The target, a nuclear transport factor 2 family protein from Actinomycetota: MASTDQTHATAATFRSAVERWDVAAIAELLAPEIVFHSPVTFHPFLGRETVAKLLTLVGQTFENFRYTDELQSDGAHALIFRASIEGKELEGIDLLRVDEDGLIADFTVMLRPLSGLVPFAQAMGEKAAQAGVQSTRA

The starting binder, a 118-residue nanobody: QVQLQESGGGLVQAGGSLRLSCTTSGFTSGIRFMSWFRQAPGEEREFVGRINLIIDYARYADSVKGRFTISRDNAKNTFYLQMNSLKTEDTAVYYCAAHSLLGDLDYWGQGTQVTVSS

The predicted pose of the binder on its target:
């Protein structure tokens, strides 16, 4: 279990990398066996390589992405963001849980409202299918 | 080729301080952690501390928290272990090690002896 200070350091580095859409830098912060929980699909995506591919596609999909707020608790760090797609505004949360070595082991994204989520899900579904990126099936 | 060399070990009285150095060469883009371990005679190697080179943050074993600090000097390609408030239980050979994210690339130094006398 990472300390609060270590989690904050990872989240700050992650935020900086996401603000530049530097997926290589983001990937270095991901645990090898990271679990990613999409705002669109129920089943998670597993592994650093798969999640890095997803984040590449997300960067191609969101417009005007910016982080606006952050919250921290023991064992978790939430980065609140705004973005748009096809003229529709979105608000979301990147919820990060960090292991003892400072790597993101669990990454959950939540989005609102539905009017932005639907076009986002459609765009991401098309891109993920074309890239061969799939979630697990339980 | 990654190479690691520890130095700065020696004899010190309990309550004293000592700074170990780990001079590195050949660090590649695949190395993401640097650790200190120690091994006392007849015991297994024990984790002391580790610095994550991406976030520049260190964690420590409970037995040394608050007494030991890992730091680095990039200009000298050197990592340090500052050991304060030393106890006789800290007597061991200290090793530095470099690791990849997956742990599949481990490089070890030869070790330096630290002896804490009462």
């Amino acid at each position: 279990m990472a300390s609060t200070d270590q989690t904050h350091a990872t989240a700050a580095t992650f935020r900086s990398a996401v603000e530049r859409w530097d997926v290589a830098a983001i990937a270095e912060l991901l645990a090898p066996e990271i679990v990613f929980h999409s705002p669109v699909t129920f089943h998670p995506f597993l592994g650093r390589e798969t999640v890095a591919k997803l984040l590449t596609l997300v960067g191609q999909t969101f417009e005007n992405f910016r982080y606006t707020d952050e919250l921290q608790s023991d064992g978790a760090h939430a980065l609140i963001f705004r973005a748009s797609i096809e003229g529709k505004e979105l608000e979301g949360i990147d919820l990060l849980r960090v292991d003892e070595d400072g790597l993101i082991a669990d990454f959950t994204v939540m989005l609102r409202p539905l009017s932005g989520l639907v076009p986002f899900a459609q765009a991401m579904g098309e891109k993920a299918a074309q890239a061969g990126v799939q979630s697990t099936r339980a | 080729q990654v190479q690691l060399q520890e130095s700065g070990g020696g004899l010190v009285q309990a309550g004293g301080s000592l700074r170990l150095s780990c001079t590195t060469s050949g660090f590649t883009s695949g190395i993401r952690f640097m650790s200190w371990f120690r091994q006392a005679p007849g015991e297994e190697r024990e984790f002391v501390g580790r610095i994550n080179l991406i976030i520049d943050y260190a964690r420590y074993a409970d037995s040394v928290k608050g007494r030991f600090t890992i730091s680095r000097d990039n200009a000298k390609n050197t990592f340090y272990l500052q050991m304060n408030s030393l106890k006789t239980e800290d007597t061991a050979v200290y090793y530095c090690a470099a690791h990849s994210l997956l742990g599949d690339l481990d490089y070890w130094g030869q070790g330096t002896q630290v002896t804490v006398s009462s």

The site combined target helix residues (Q6, A9, T10, T13, A27, E28, L29, R48), strand residues (G102, L103) and loop residues (P32, E100, D101). Numbering runs sequentially along each chain rather than by an antibody scheme, and residues are the binder's unless assigned to the target. Nothing was measured experimentally; both structures and binding effects were computational predictions.

Each candidate was made from the parent sequence, the best design up to that point.

## Candidate 1: R32->S, Y57->F, L102->Y

R32 formed a salt bridge with target E28, Y57 lay against target D5 and Q6, and L102 touched target P32. The prediction was that these changes may make the binder less potent than the parent sequence.

F57 kept the tyrosine's packing, Y102 moved to target R48, and I55 gained target G102. S32 had no lasting contact, making the lost salt bridge a plausible cause.

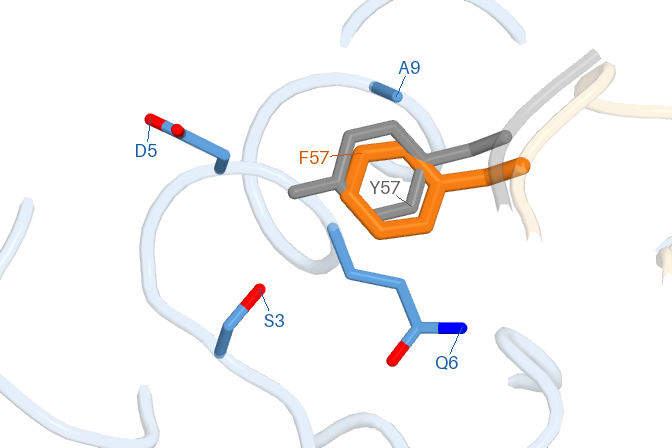
Y57->F beside target D5 and Q6, with the old side chain gray, the new one orange and target residues blue. Only one of the repeated predictions is pictured each time, with dashes for its possible hydrogen bonds; the text goes by what most predictions agree on, which may be fewer bonds.

## Candidate 2: I55->F, R59->Y, L101->D

I55 rested on target A9 and T10, R59 paired with target E100 and D101, and L101 touched target R48 and L103. Carrying these changes, the nanobody was predicted to be a far weaker binder.

No reliable bound structure emerged. Removing a positive charge and adding a negative one probably suited this acidic site poorly.

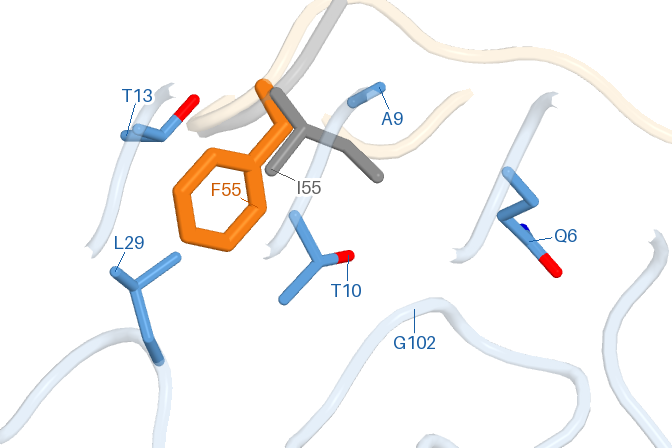
I55->F laid onto the parent's pose, near target A9, T10 and T13.

## Candidate 3: F33->I, D56->N, G103->E

F33, in CDR1, packed against target D101 and L103; D56 and G103 had no steady partners. With this variant, binding was expected to decrease sharply.

The binder could not be placed confidently. Losing the broad aromatic ring may have mattered, although that change was never tried alone.

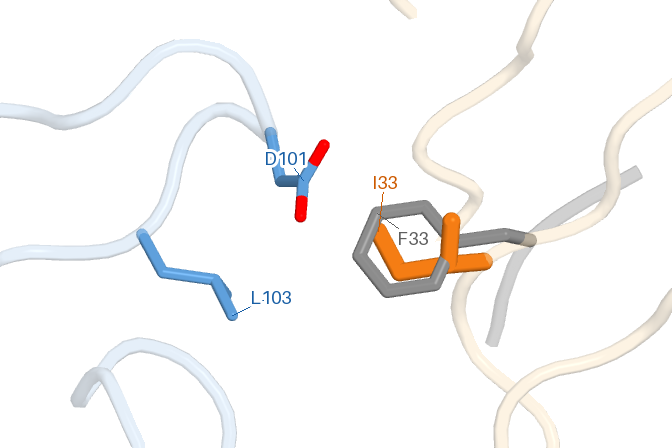
F33->I beside target D101 and L103.

## Candidate 4: I54->N, Y57->K, L102->M

I54, in CDR2, sat against target E28 and L29, while Y57 met target D5 and Q6, and L102 met target P32. Relative to the parent sequence, predicted binding deteriorated greatly.

The binding geometry was uncertain. One possibility is that polar asparagine could not replace isoleucine's hydrophobic packing.

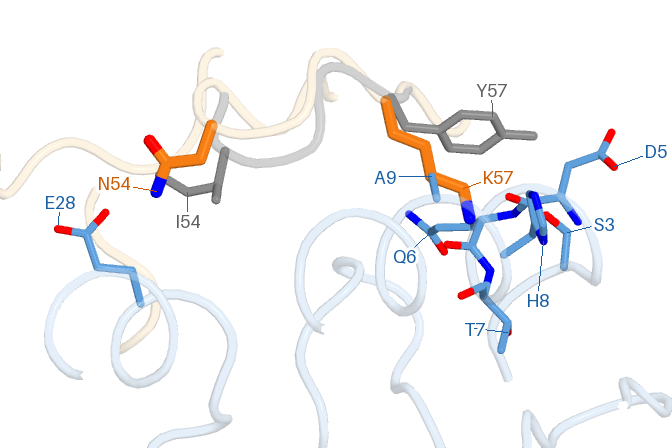
Y57->K and I54->N laid onto the parent's pose, near target D5, Q6 and E28.

## Candidate 5: I54->N, I55->F

Together, these isoleucines covered target E28, L29, A9 and T10. Modelling suggested that replacing both may render the binder far less potent.

There was no dependable pose to inspect. Added polarity at 54, added bulk at 55, or both could have spoiled the fit against the helices.

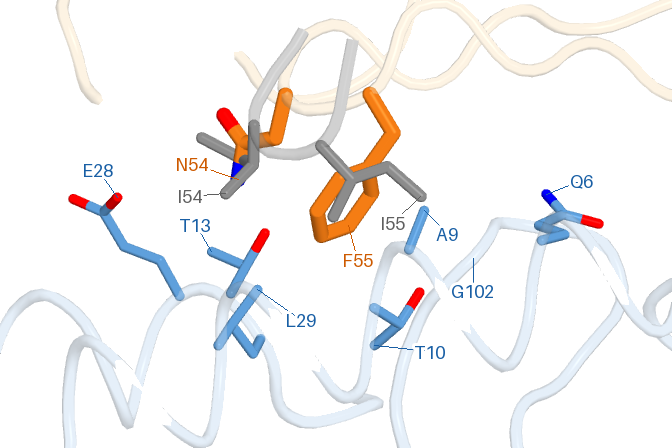
I55->F and I54->N with target A9, T10, E28 and L29.

## Candidate 6: I55->F, Y57->R

Both CDR2 residues lay near the target's N-terminus, I55 on target A9 and T10, and Y57 on target D5 and Q6. With this pair, the computed binder was probably much weaker than its parent.

Its placement was unresolved. I55->F had now accompanied three large losses, suggesting limited room for a ring, though it always had company.

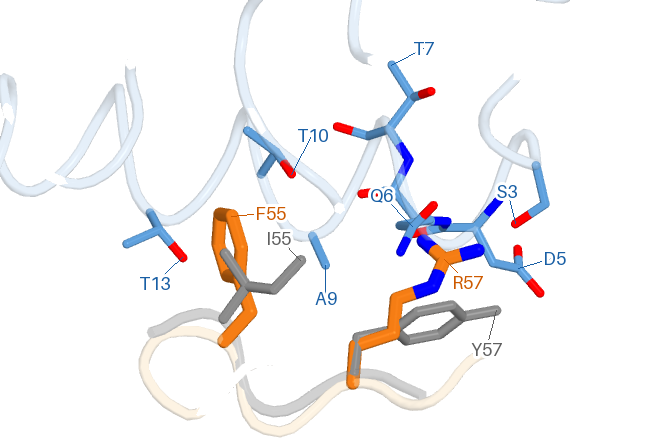
I55->F and Y57->R laid onto the parent's pose, near target Q6, A9 and T10.

## Candidate 7: H99->K

H99, in CDR3, made no steady target contact. With lysine there, binding was expected to increase, and this candidate became the parent sequence.

K99 found no partner either, while L101 lost target L103 and L102 lost target P32. The contacts did not explain the gain.

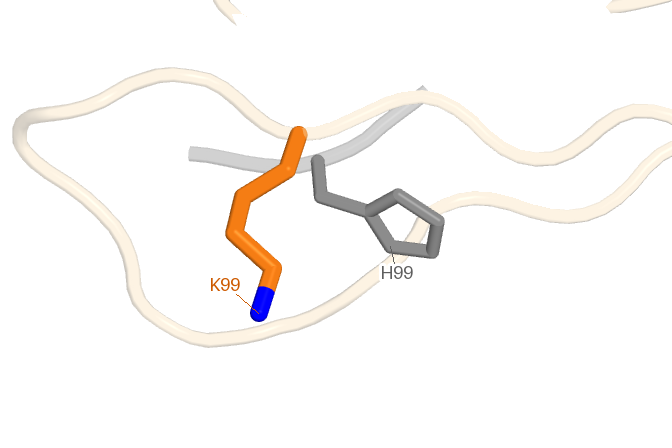
H99->K, with no target residue close enough to draw.

## Candidate 8: S29->D, D106->E

Neither S29 in CDR1 nor D106 in CDR3 consistently touched the target. Relative to the K99 parent, predicted binding improved, and both changes were carried forward.

The new residues also lacked steady contacts, but L101 regained target L103 and L102 regained target P32. An indirect effect on loop shape was one possible reason.

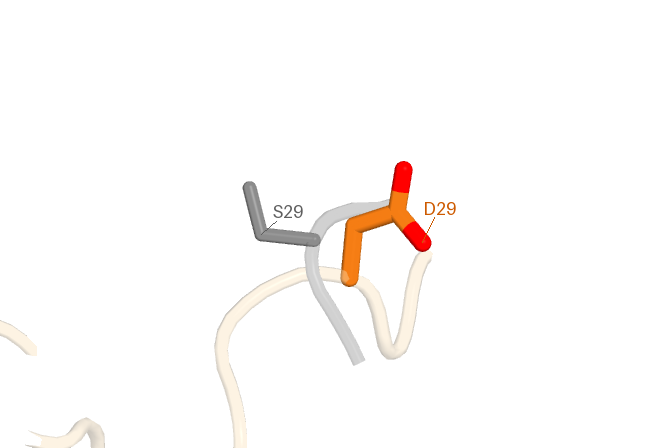
S29->D, with no target residue within drawing range.

## Candidate 9: M34->I, Y57->T, G103->D

In this parent, Y57 hydrogen-bonded to target S3 and lay against target D5, Q6 and A9; M34 and G103 had no lasting contacts. The prediction was that these changes may make the binder more potent, and all three entered the parent sequence.

T57 only grazed target Q6 and A9, and I34 and D103 found no steady partners. R32 traded its salt bridge with target E28 for a hydrogen bond to that residue's backbone, coming near the like-charged target R48. I55 exchanged target T13 for target G102, and L101 lost target R48. This mixed picture offered no clear explanation.

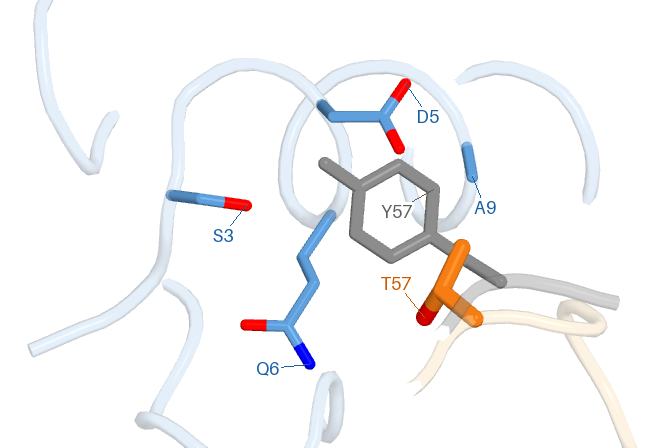
Y57->T beside target S3, D5, Q6 and A9.

## Candidate 10: N52->M, I55->A, R59->F

N52 hydrogen-bonded to the backbone of target D101, I55 touched target A9, T10 and G102, and R59 paired with target E100 and D101. Carrying these replacements, the binder was predicted to be far weaker.

No trustworthy complex resulted, perhaps because the changes removed polar bonding groups and packing surface at once.

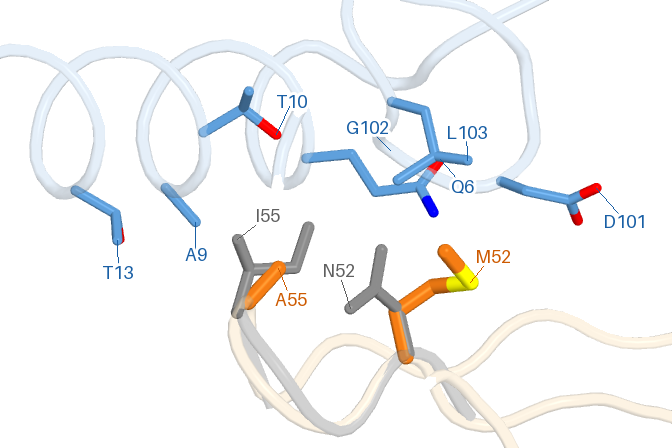
I55->A and N52->M laid onto the parent's pose, near target A9, T10 and D101.

## Candidate 11: G30->S, I54->R

G30, in CDR1, had no steady contact, while I54 leaned on target E28 and L29. With both changed, binding was expected to fall steeply.

The pose was uncertain, but a long, charged arginine plausibly fitted badly where a compact hydrophobic residue had been.

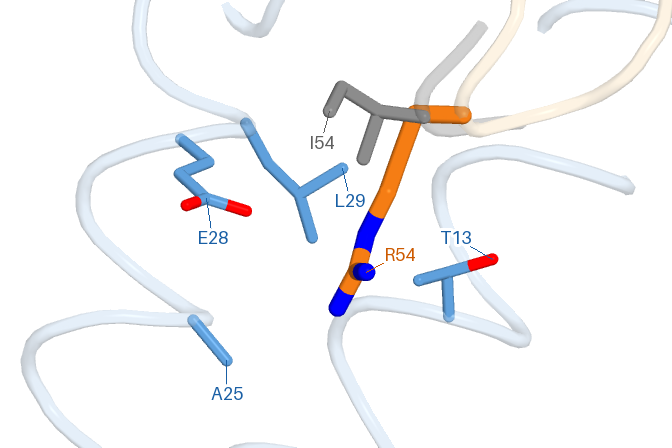
I54->R near target T13, A25, E28 and L29.

## Candidate 12: R59->L

Besides its salt bridges to target E100 and D101, R59 packed against target E100 and hydrogen-bonded to its backbone. With leucine there, computed binding deteriorated greatly.

This change alone left the binder without a convincing placement, probably because leucine offers neither charge nor side-chain hydrogen bonds to the acidic loop.

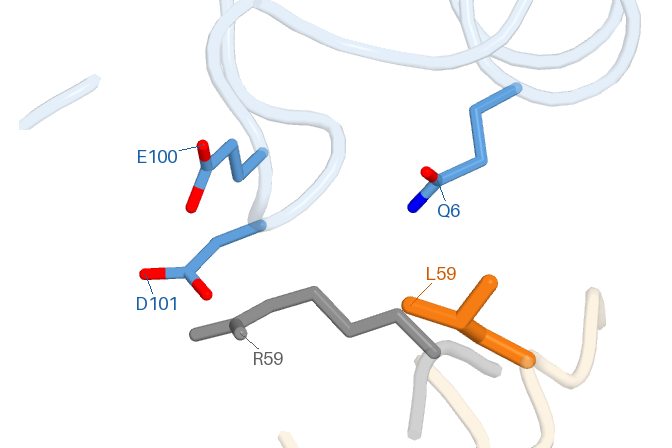
R59->L beside target Q6, E100 and D101.

## Candidate 13: R59->Y

The same arginine, paired with target E100 and D101, became tyrosine. Modelling indicated that this may leave the binder less potent than the parent sequence.

Y59 packed against target Q6 and D101 and hydrogen-bonded to the latter, while I55 lost target G102. Keeping a polar link to the loop may explain why tyrosine cost less than leucine.

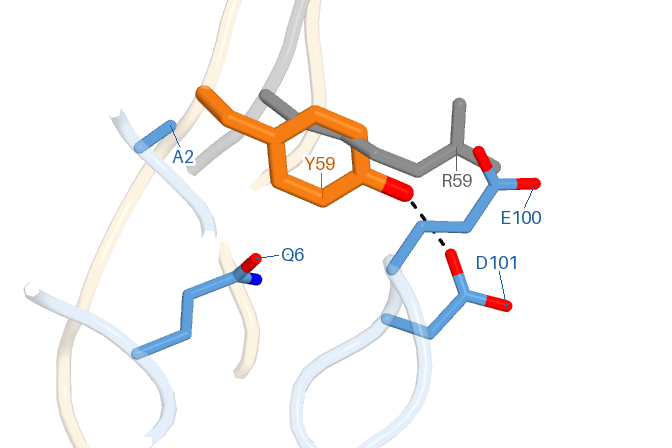
R59->Y among target A2, Q6, E100 and D101.

## Candidate 14: G30->S, I54->R, L105->D

Of these three residues, only I54 had steady partners, target E28 and L29. With the changes in place, the modelled binder was probably much weaker.

R54 and R32 both formed salt bridges with target E28, and L101 regained target R48, but R32 and R59 lost their hydrogen bonds to the target backbone. New charge pairs apparently could not make up for those bonds and isoleucine's packing.

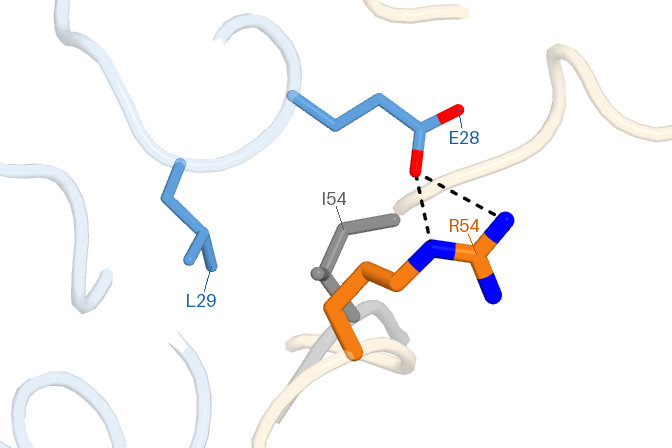
I54->R beside target E28 and L29.

## Candidate 15: G30->S, I54->R, L101->G

I54 touched target E28 and L29, L101 also rested on target E28, and G30 had no steady partner. For this variant, binding was expected to decrease greatly.

R54 again paired with target E28. The backbone of G101 hydrogen-bonded to target R48, which L102 also touched, but D104 lost its salt bridge to that arginine and R59 lost its bond to the target E100 backbone. I54->R was the likeliest common cause, though never separated from G30->S.

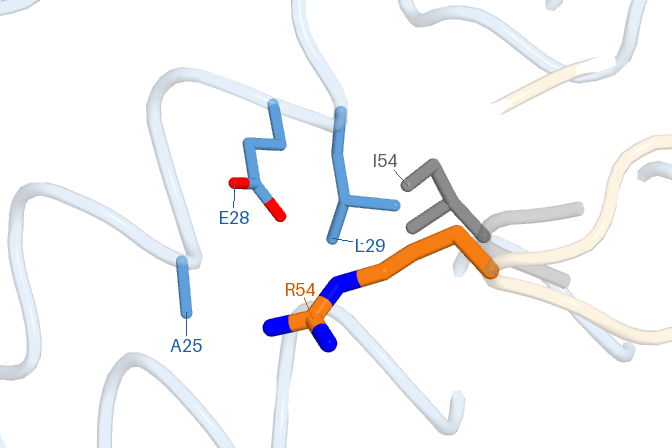
I54->R with target A25, E28 and L29.

## Candidate 16: N52->D

N52, in CDR2, hydrogen-bonded to the backbone of target D101. Relative to the parent sequence, predicted binding deteriorated severely.

No reliable pose was found. Aspartate has nearly asparagine's shape, so the likely problems were the missing hydrogen-bond donor and a negative charge beside an acidic loop.

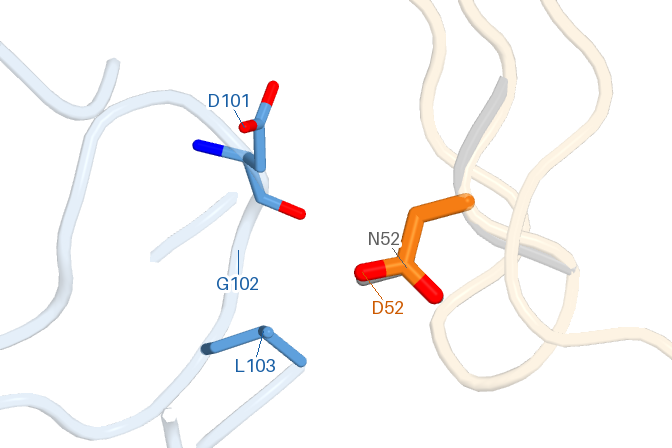
N52->D laid onto the parent's pose, near target D101, G102 and L103.

## The final design and what the target wants

Candidate 9 was the best overall, with a confidently modelled interface and predicted binding far better than the starting design's. It carried S29->D, M34->I, Y57->T, H99->K, G103->D and D106->E.

Its sequence: QVQLQESGGGLVQAGGSLRLSCTTSGFTDGIRFISWFRQAPGEEREFVGRINLIIDTARYADSVKGRFTISRDNAKNTFYLQMNSLKTEDTAVYYCAAKSLLDDLEYWGQGTQVTVSS

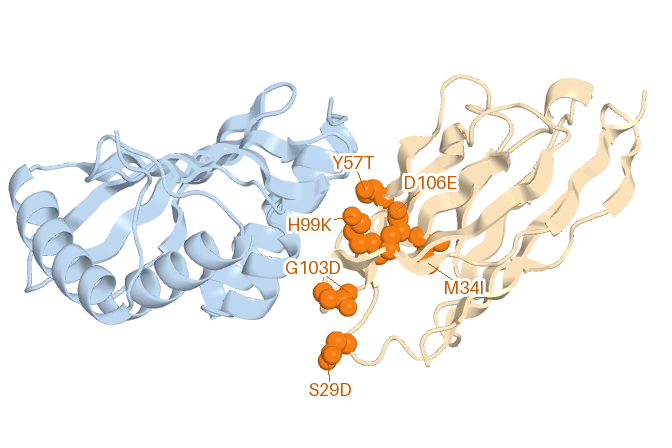
The final complex, with the target pale blue, the binder pale orange and side chains that differ from the start as orange spheres.

The predictions favored positive charges and hydrogen-bond donors facing the target's E100–D101 loop. R50 and R59 supplied salt bridges there, and N52 reached the backbone. Single changes gave the clearest support for arginine at 59 and a neutral amide at 52; R50 was never varied.

Against the helices, the predictions favored medium-sized, branched hydrophobic residues at 54 and 55, with aromatic F33 covering target D101 and L103, although this evidence came from combined changes. R32 and L101 met target E28, and D104 paired with target R48. Position 57 did not need a ring.

Predicted gains came from changes at the edge of the interface or outside it, for reasons the contacts left unclear. The predictions therefore favored keeping the central contacts intact and avoiding an acid at 52, polar or charged residues at 54, much larger or smaller ones at 55, and loss of the positive charge at 59.